The target is a trypsin-like peptidase domain-containing protein from Gammaproteobacteria.

Target sequence: IGRAAPAVVNVYNRGLNTNSHNQLEIRTLGSGVIMDQRGYIITNKHVINDADQIIVALQDGRVFEALLVGSDSLTDLAVLKINATGGLPTSPIN

Starting nanobody, numbered sequentially along the chain: QVQLVESGGGLVQAGGSLRLSCAASGSINPLFLMGWYRQAPGKQRELVAAILLGGKTKYADSVKGRFTLSRDNAKNTVYLQMNSLKPEDTAVYYCNVDDGRDYWGQGTQVTVSS

Predicted complex (target, then binder):
Amino acid sequence: IGRAAPAVVNVYNRGLNTNSHNQLEIRTLGSGVIMDQRGYIITNKHVINDADQIIVALQDGRVFEALLVGSDSLTDLAVLKINATGGLPTSPIN
Amino acid sequence: QVQLVESGGGLVQAGGSLRLSCAASGSINPLFLMGWYRQAPGKQRELVAAILLGGKTKYADSVKGRFTLSRDNAKNTVYLQMNSLKPEDTAVYYCNVDDGRDYWGQGTQVTVSS
């Protein structure tokens, strides 16, 4: 089964930089996948470039601030970590 | 739909203080960002102060040291303490919150007289 939809998350890159008109810059939004119950998530590096805050939103409505663990420009991949207190969707079948 | 209730504006003499508050309701997510913009007549709306979910803040240069932004995440409420007010602070102040989409308050007038 290729169903991984519950493990797919929204990844927000929110910054506090302002443009020349003193307005906050437009944020970047992308997707990621929860890799395991420890809270590691894979996403694209370009989604989290220059972030002041990385936010991960699960399909069940829970939202977490994420730590950038590492990234690689060549593959355009990044690994994030969230600290969840409940179970995480990491399987194609729940 | 997120709804915003702003309060605390009014008329104040230069050198005085006001405290704005903005309570957000109706979001099923934490608010990633809360803050205030202002717009004076004939000018573009500009950032006054913003605070991220994790507590990191940004202030406009013109208000640093005079304004303090804080948030109460349990109440989804943001506060702007405005001290040492100047006539150039006169504007409509708009609450702004972000839960993945931007929401704006109706605005509250702050008027600083000399």
């Amino acid at each position: 089964i290729g169903r991984a939809a519950p493990a797919v998350v929204n990844v927000y890159n929110r910054g506090l930089n302002t443009n020349s008109h003193n307005q906050l810059e437009i944020r970047t939004l992308g997707s990621g996948v929860i890799m395991d119950q420890r809270g590691y998530i894979i996403t694209n590096k370009h989604v989290i470039n220059d972030a002041d805050q990385i936010i991960v939103a699960l399909q069940d409505g829970r939202v977490f601030e994420a730590l950038l663990v590492g990234s690689d420009s060549l593959t355009d991949l990044a690994v994030l970590k969230i600290n969840a207190t409940g179970g995480l969707p990491t399987s194609p079948i729940n | 739909q997120v709804q915003l209730v702003e309060s605390g504006g009014g008329l104040v003499q230069a050198g005085g203080s006001l405290r704005l508050s903005c309570a957000a309701s109706g979001s099923i997510n934490p608010l990633f960002l809360m803050g205030w913009y202002r717009q004076a007549p004939g000018k573009q709306r500009e950032l006054v102060a913003a605070i991220l979910l994790g507590g990191k803040t940004k202030y406009a240069d013109s208000v640093k040291g005079r304004f303090t932004l804080s948030r109460d995440n349990a109440k989804n409420t943001v506060y702007l303490q405005m001290n040492s007010l100047k006539p150039e602070d006169t504007a409509v102040y708009y609450c702004n919150v972000d839960d993945g989409r931007d929401y704006w308050g109706q605005g509250t007038q702050v008027t600083v007289s000399s």

All structures and binding outcomes here are computed predictions, and none has been measured in a lab.

## Round 1: I28T+N29H+T57I

In the binder's CDR1, N29 rests against target V63, while I28 has no steady partner. T57, in CDR2, grazes target L16.

Relative to the starting design, I28T+N29H+T57I is predicted to weaken the interaction. No reliable bound arrangement emerges, and no single replacement can be blamed. The starting design remains the parent, the best design so far and the base for new replacements.

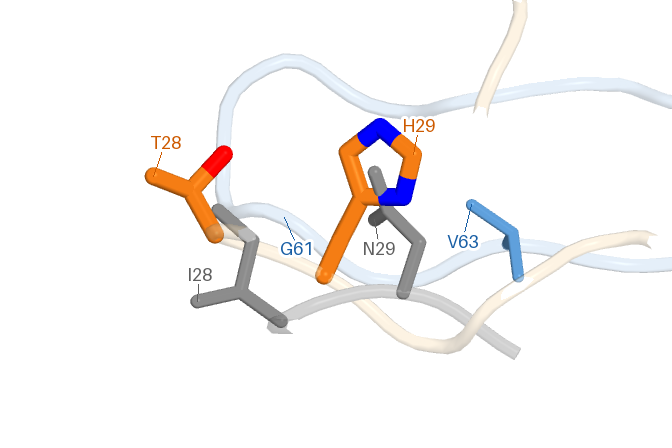
N29H and I28T are shown with target G61 and V63, with old side chains in gray, new ones in orange and target residues in blue. In every panel, a dashed line is a polar contact in that particular model; only those that persist from model to model count as bonds in the text.

## Round 2: F32D+K56D+R101W

Binder F32, in CDR1, lies against target I55 and V63. K56, in CDR2, touches target L16 and forms a salt bridge with target D52. R101, in CDR3, brushes target R27.

The modelled interface after F32D+K56D+R101W is plausibly far less stable, and its geometry is uncertain. A charge beside a hydrophobic patch could hurt, as could an acid facing target D52, but this round cannot separate them.

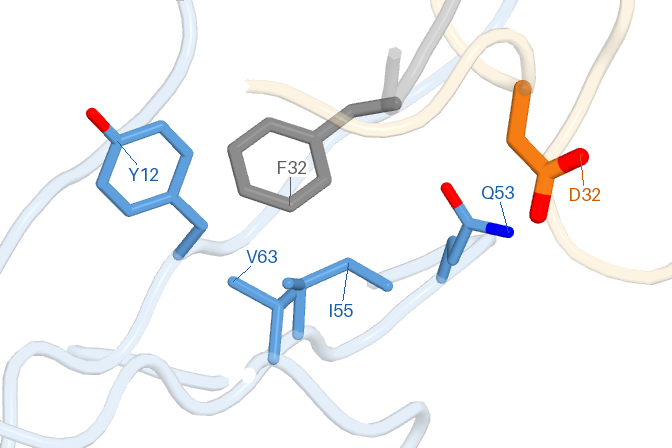
F32D is overlaid on the parent's pose beside target Y12, Q53, I55 and V63.

## Round 3: F32D

Now F32D comes alone, swapping the ring that covers target I55 and V63 for a short, acidic side chain.

The short version for F32D: likely much worse binding in the prediction. The binder cannot be placed with confidence. Aspartate is costly to strip of water, and these nonpolar target residues probably offer little in return.

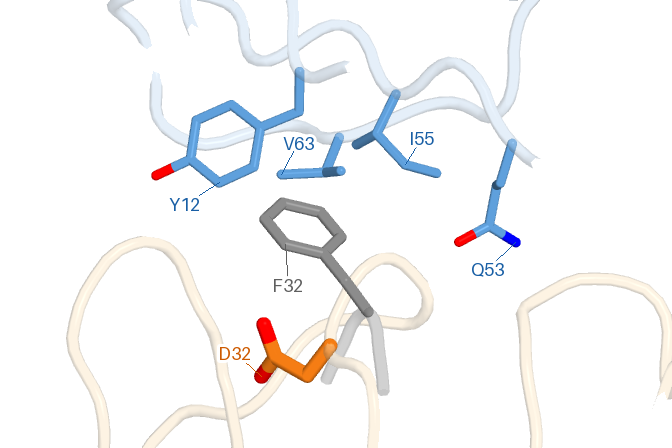
F32D is laid onto the parent's pose with target Y12, Q53, I55 and V63.

## Round 4: L52I

Binder L52, in CDR2, nestles against target R14, L16 and D52. Isoleucine keeps its size but moves the branch closer to the backbone.

Compared with the parent, L52I makes the predicted interaction much weaker, leaving no dependable pose. Since both residues are hydrophobic, shape seems to matter here.

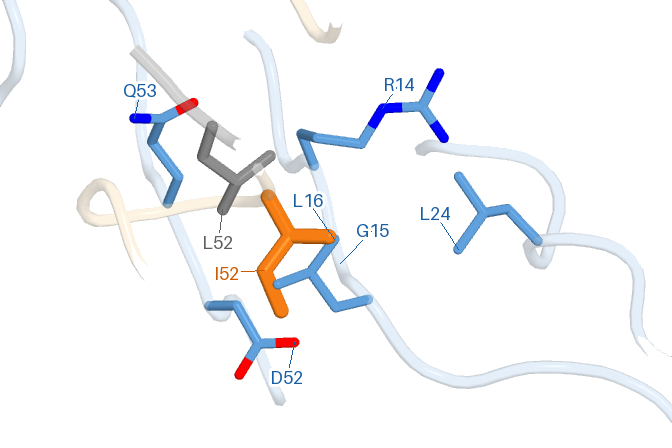
L52I is superimposed on the parent's pose near target R14, L16, L24 and D52.

## Round 5: L52F+D98E+D99G

Binder L52 changes again, along with two CDR3 residues: D98, which forms salt bridges with target R14 and R27, and D99, which skims target Y12.

After L52F+D98E+D99G, the computed interface is plausibly much less stable. The new contacts are unresolved. The ring may crowd the leucine's site, or the longer acid may misalign the salt bridges.

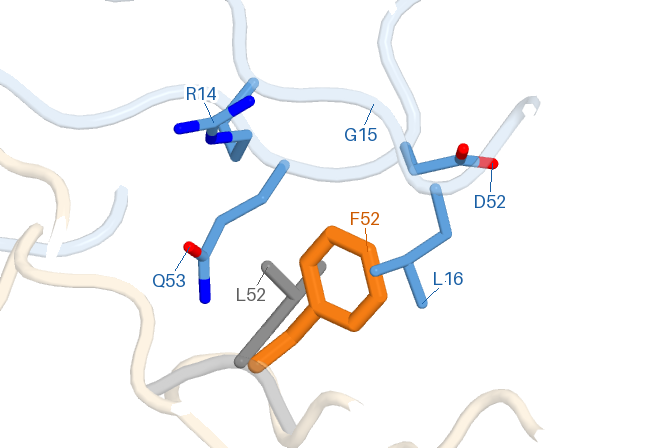
L52F is overlaid on the parent's pose near target R14, L16, D52 and Q53.

## Round 6: G100S

In CDR3, the backbone of binder G100 hydrogen-bonds to target R27. Serine adds a small polar side chain.

The prediction for G100S, in brief: likely far worse binding. With no trustworthy pose, the cause is unclear, though serine may disturb the loop without adding useful packing.

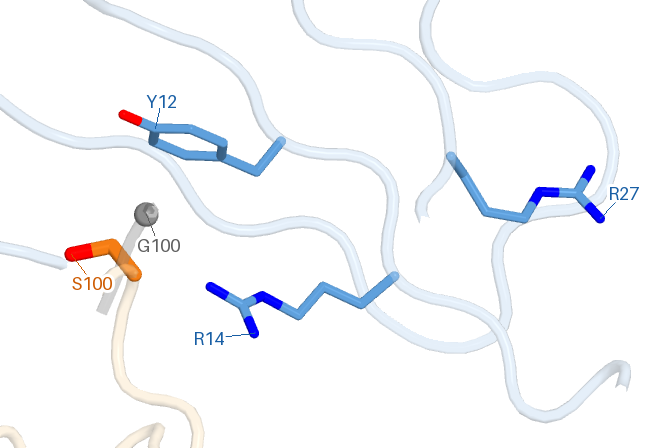
G100S is shown with target Y12, R14 and R27.

## Round 7: K56R

This replacement keeps the positive charge of binder K56, which pairs with target D52 and leans on target L16.

Against the parent, K56R is expected to make the interaction far weaker. No clear binding mode appears. Charge alone is apparently not enough, and arginine's broad tip may fit less well than lysine's.

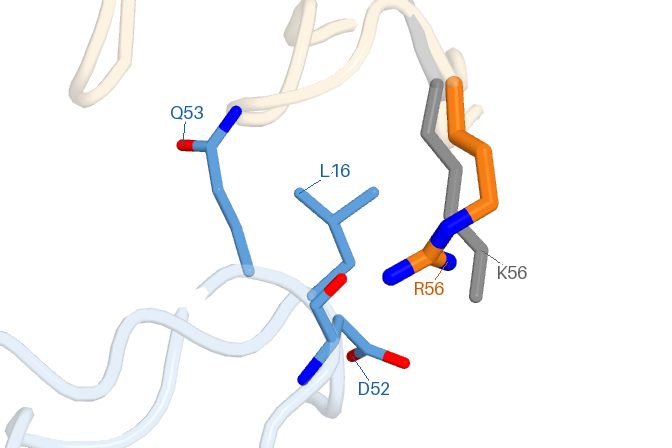
K56R is laid onto the parent's pose beside target L16, D52 and Q53.

## Round 8: D98P

Proline takes the place of binder D98, the acid that pairs with target R14 and R27.

The predicted interface after D98P is plausibly less stable. Its structure is uncertain, but proline cannot form salt bridges and also restricts the backbone, either of which could explain the decline.

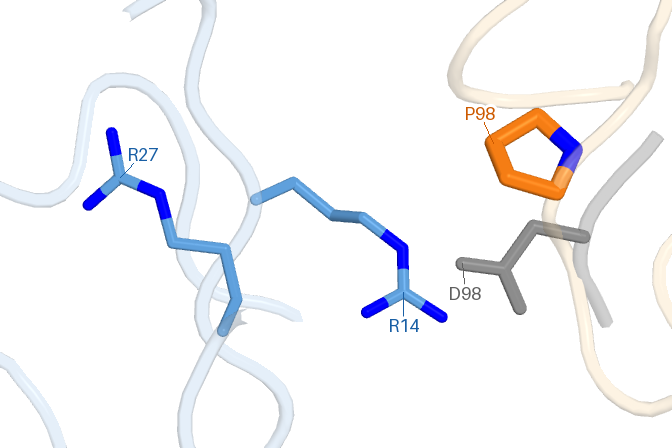
D98P is shown with target R14 and R27.

## Round 9: L31F

Binder L31 sits in CDR1 and makes no lasting contact with the target.

The short version for L31F: likely better binding, as modelled. F31 has no steady target partner either, so its contacts don't explain the gain. An effect on the loop's shape is one possibility. L31F is carried forward in the new parent.

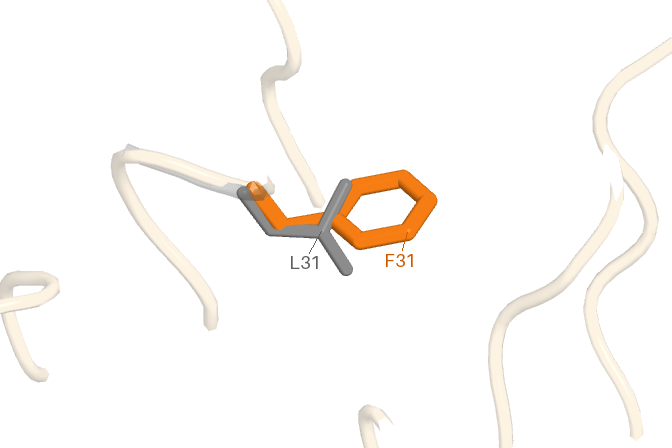
L31F is shown with the old binder laid onto the new pose, and no target residue is near enough to draw.

## Round 10: N29L+K56W+D98S

Binder N29 touches target V63, K56 meets target L16 and D52, and D98 pairs with target R14 and R27.

Relative to the new parent, N29L+K56W+D98S makes the computed interaction much weaker. The binder finds no convincing placement. Removing the charges at both 56 and 98 is a reasonable suspect, though N29L may contribute.

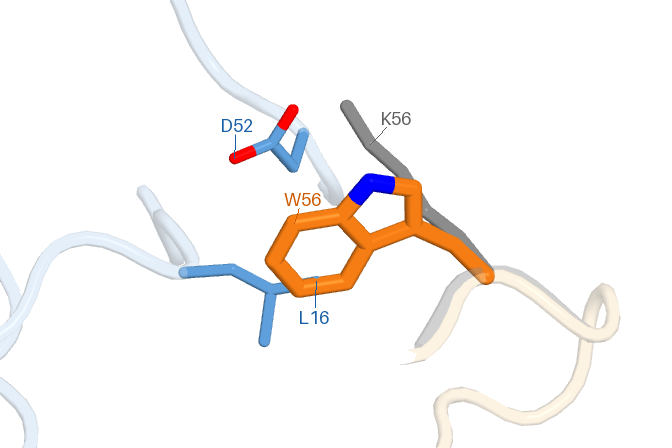
K56W is overlaid on the parent's pose beside target L16 and D52.

## Round 11: T57Y

Binder T57 has only a glancing contact with target L16, and tyrosine is considerably bulkier.

With T57Y, the modelled interface is plausibly far less stable. There is no reliable pose, and so light an original contact does not account for so large a loss.

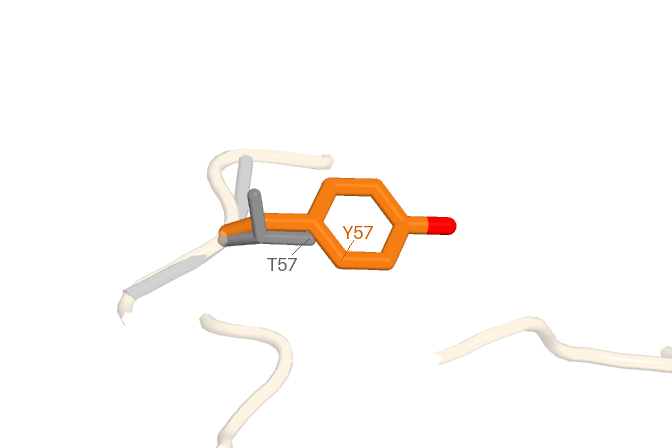
T57Y is laid onto the parent's pose, with no target residue close enough to draw.

## Round 12: L52Y

In the current parent, binder L52 fits against target L16, D52 and Q53.

The forecast for L52Y: likely much worse binding. Its contacts cannot be assigned. Taken with L52I and the round containing L52F, this suggests a site suited to leucine's particular shape.

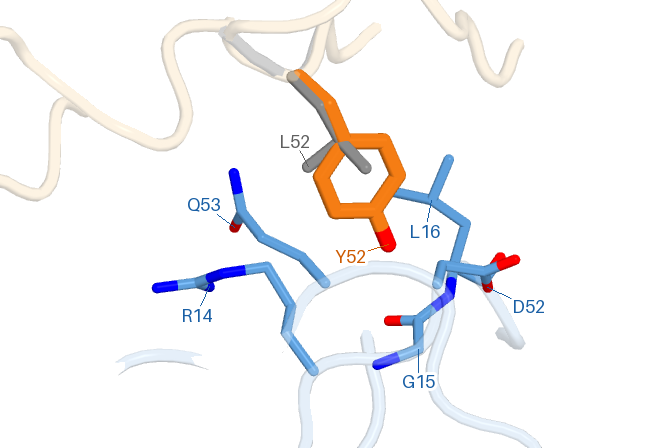
L52Y is superimposed on the parent's pose near target R14, L16, D52 and Q53.

## Round 13: N29H+A50P+G100N

Binder N29 sits against target V63. A50, in CDR2, just reaches target L24, and G100 now only brushes target R27.

Compared with the parent, N29H+A50P+G100N is predicted to weaken the interaction greatly, and no firm pose results. Proline could distort the strand leading into CDR2, but its effect is not isolated.

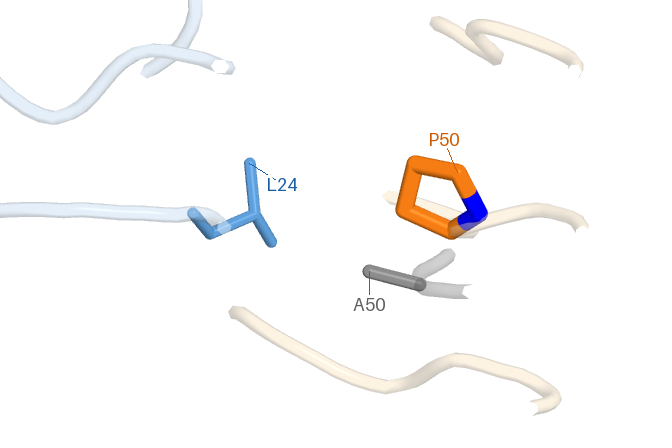
A50P is shown with target L24.

## Round 14: F32L+G54S+G100Y

Binder F32 covers target I55 and V63. G54, in CDR2, has no steady partner, and G100 lightly touches target R27.

The computed interface after F32L+G54S+G100Y is plausibly more stable. L32 keeps the contact with target I55, and its backbone hydrogen-bonds to target Q53. S54 grazes target E65, while Y100 spreads across target I55, A57 and V63.

Fuller coverage of this hydrophobic strand surface is a likely reason. Leucine keeps position 32 nonpolar, unlike aspartate, and tyrosine gives position 100 a broad face that serine and asparagine lack. None can be credited separately, and all three replacements join the parent.

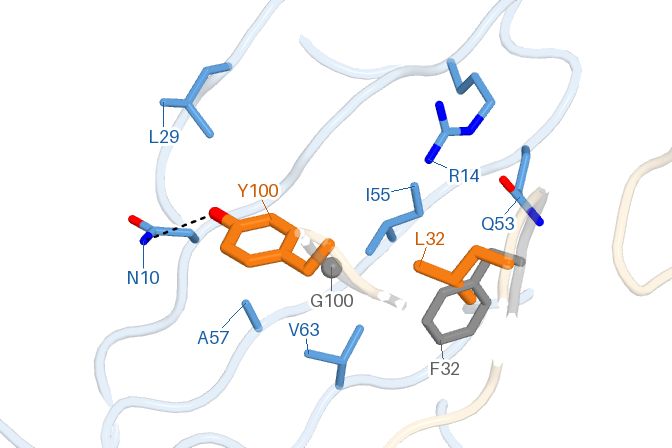
F32L and G100Y are shown with target residues including Q53, I55, A57 and V63.

## Round 15: I28T+T57M+K58W

Binder I28 has no steady target contact. In CDR2, T57 skims target L16 and K58 rests against it.

The prediction for I28T+T57M+K58W, in short: likely better binding. W58 lies against target L16, T18 and L24, while T28 and M57 engage no more than their predecessors. Elsewhere, binder P30 meets target V63, and hydrogen bonds to target N22 pass from framework E46 and L47 to Y37 and R45. Binder K56 loses its salt bridge with target D52.

Tryptophan's large ring may cover the target loop better than lysine does, though it is not tested alone. All three replacements carry forward.

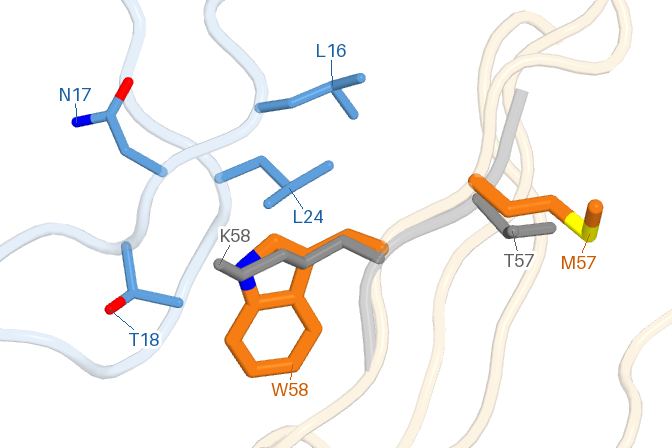
K58W and T57M are shown with target L16, N17, T18 and L24.

## Round 16: L33T+L53V+Y100F

Binder L33, in CDR1, touches target R14 and L24, and L53, in CDR2, touches target E65. Binder Y100 contacts target Y12, A57 and V63, with a hydrogen bond to Y12.

Relative to the parent, L33T+L53V+Y100F makes the modelled interaction far weaker, and the binder shifts. F100 lies against target Y12, I26, I55 and V63 without that hydrogen bond. Binder N29 loses its hydrogen bonds to the backbone of target G61 and V63, along with its contact with target R62.

New hydrogen bonds do form, from T33 to target R14, the V53 backbone to target E65, and framework Q44 to target H21. They apparently fail to make up for the lost bonds and smaller hydrophobic side chains. The parent stays.

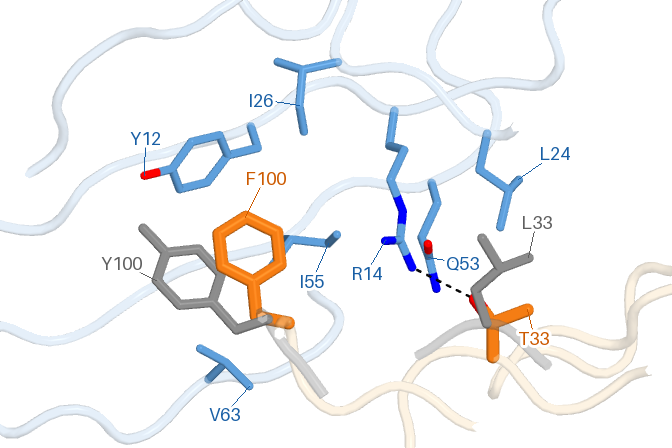
Y100F and L33T are shown with target residues including Y12, R14, L24, I26, I55 and V63.

## Round 17: S54V+K56P+D102E

Binder K56 leans on target L16 and hydrogen-bonds to the backbone of target D52. S54 grazes target E65, and D102, in CDR3, brushes target Q23.

The predicted interface after S54V+K56P+D102E is plausibly much less stable, with no dependable pose. Proline may remove lysine's contacts and bend CDR2, although the other replacements could share the blame.

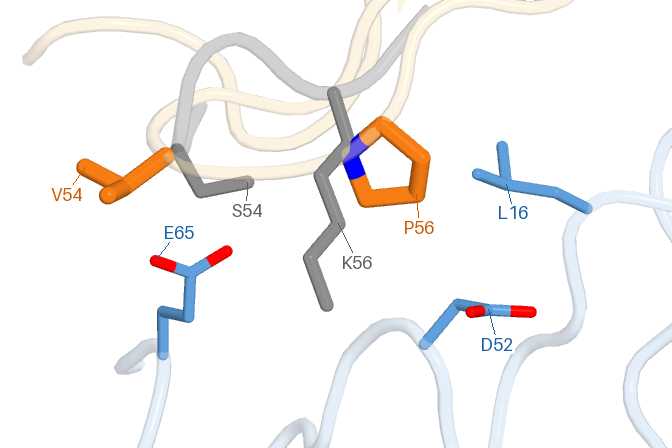
K56P and S54V are overlaid on the parent's pose beside target L16, D52 and E65.

## What the target wants

The best design comes from round 15 and carries I28T+L31F+F32L+G54S+T57M+K58W+G100Y. It is predicted to bind far better than the start, with a confidently modelled interface.

Final sequence: QVQLVESGGGLVQAGGSLRLSCAASGSTNPFLLMGWYRQAPGKQRELVAAILLSGKMWYADSVKGRFTLSRDNAKNTVYLQMNSLKPEDTAVYYCNVDDYRDYWGQGTQVTVSS

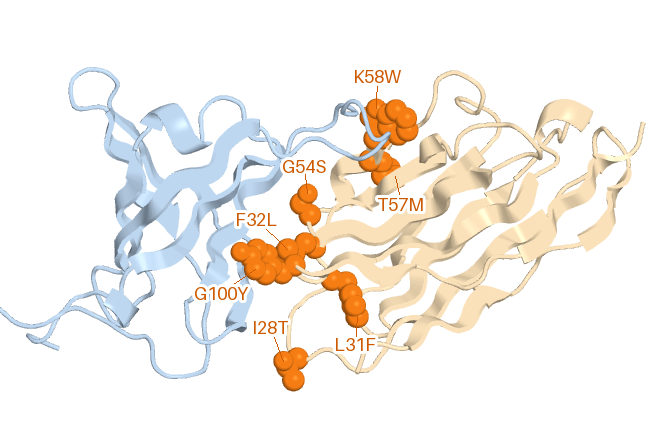
The final complex shows the target in pale blue and the binder in pale orange, with side chains that differ from the start as orange spheres.

The predictions favor covering two hydrophobic areas. On the target strands around I55, A57 and V63, they favor a nonpolar residue at binder position 32 and a tyrosine at 100, which also hydrogen-bonds to target Y12. On the target loop around L16 and L24, they favor leucine at 52 and tryptophan at 58, supported by L33, L47 and A50. The evidence for L32, W58 and Y100 comes from combined replacements, whereas F31 helps on its own without a steady contact.

The favored design also has well-placed polar groups. Binder D98 offers an acid to target R14, N29 bonds to the backbone of target G61 and V63, and framework Y37 and R45 hold target N22. Lysine remains preferred at 56, although its salt bridge appears dispensable.

The predictions argue against aspartate at 32, isoleucine or tyrosine at 52, arginine at 56, tyrosine at 57, proline at 98 and serine at 100. Even conservative replacements at 52 and 56 carry large predicted costs, suggesting that fit matters there as much as chemical class.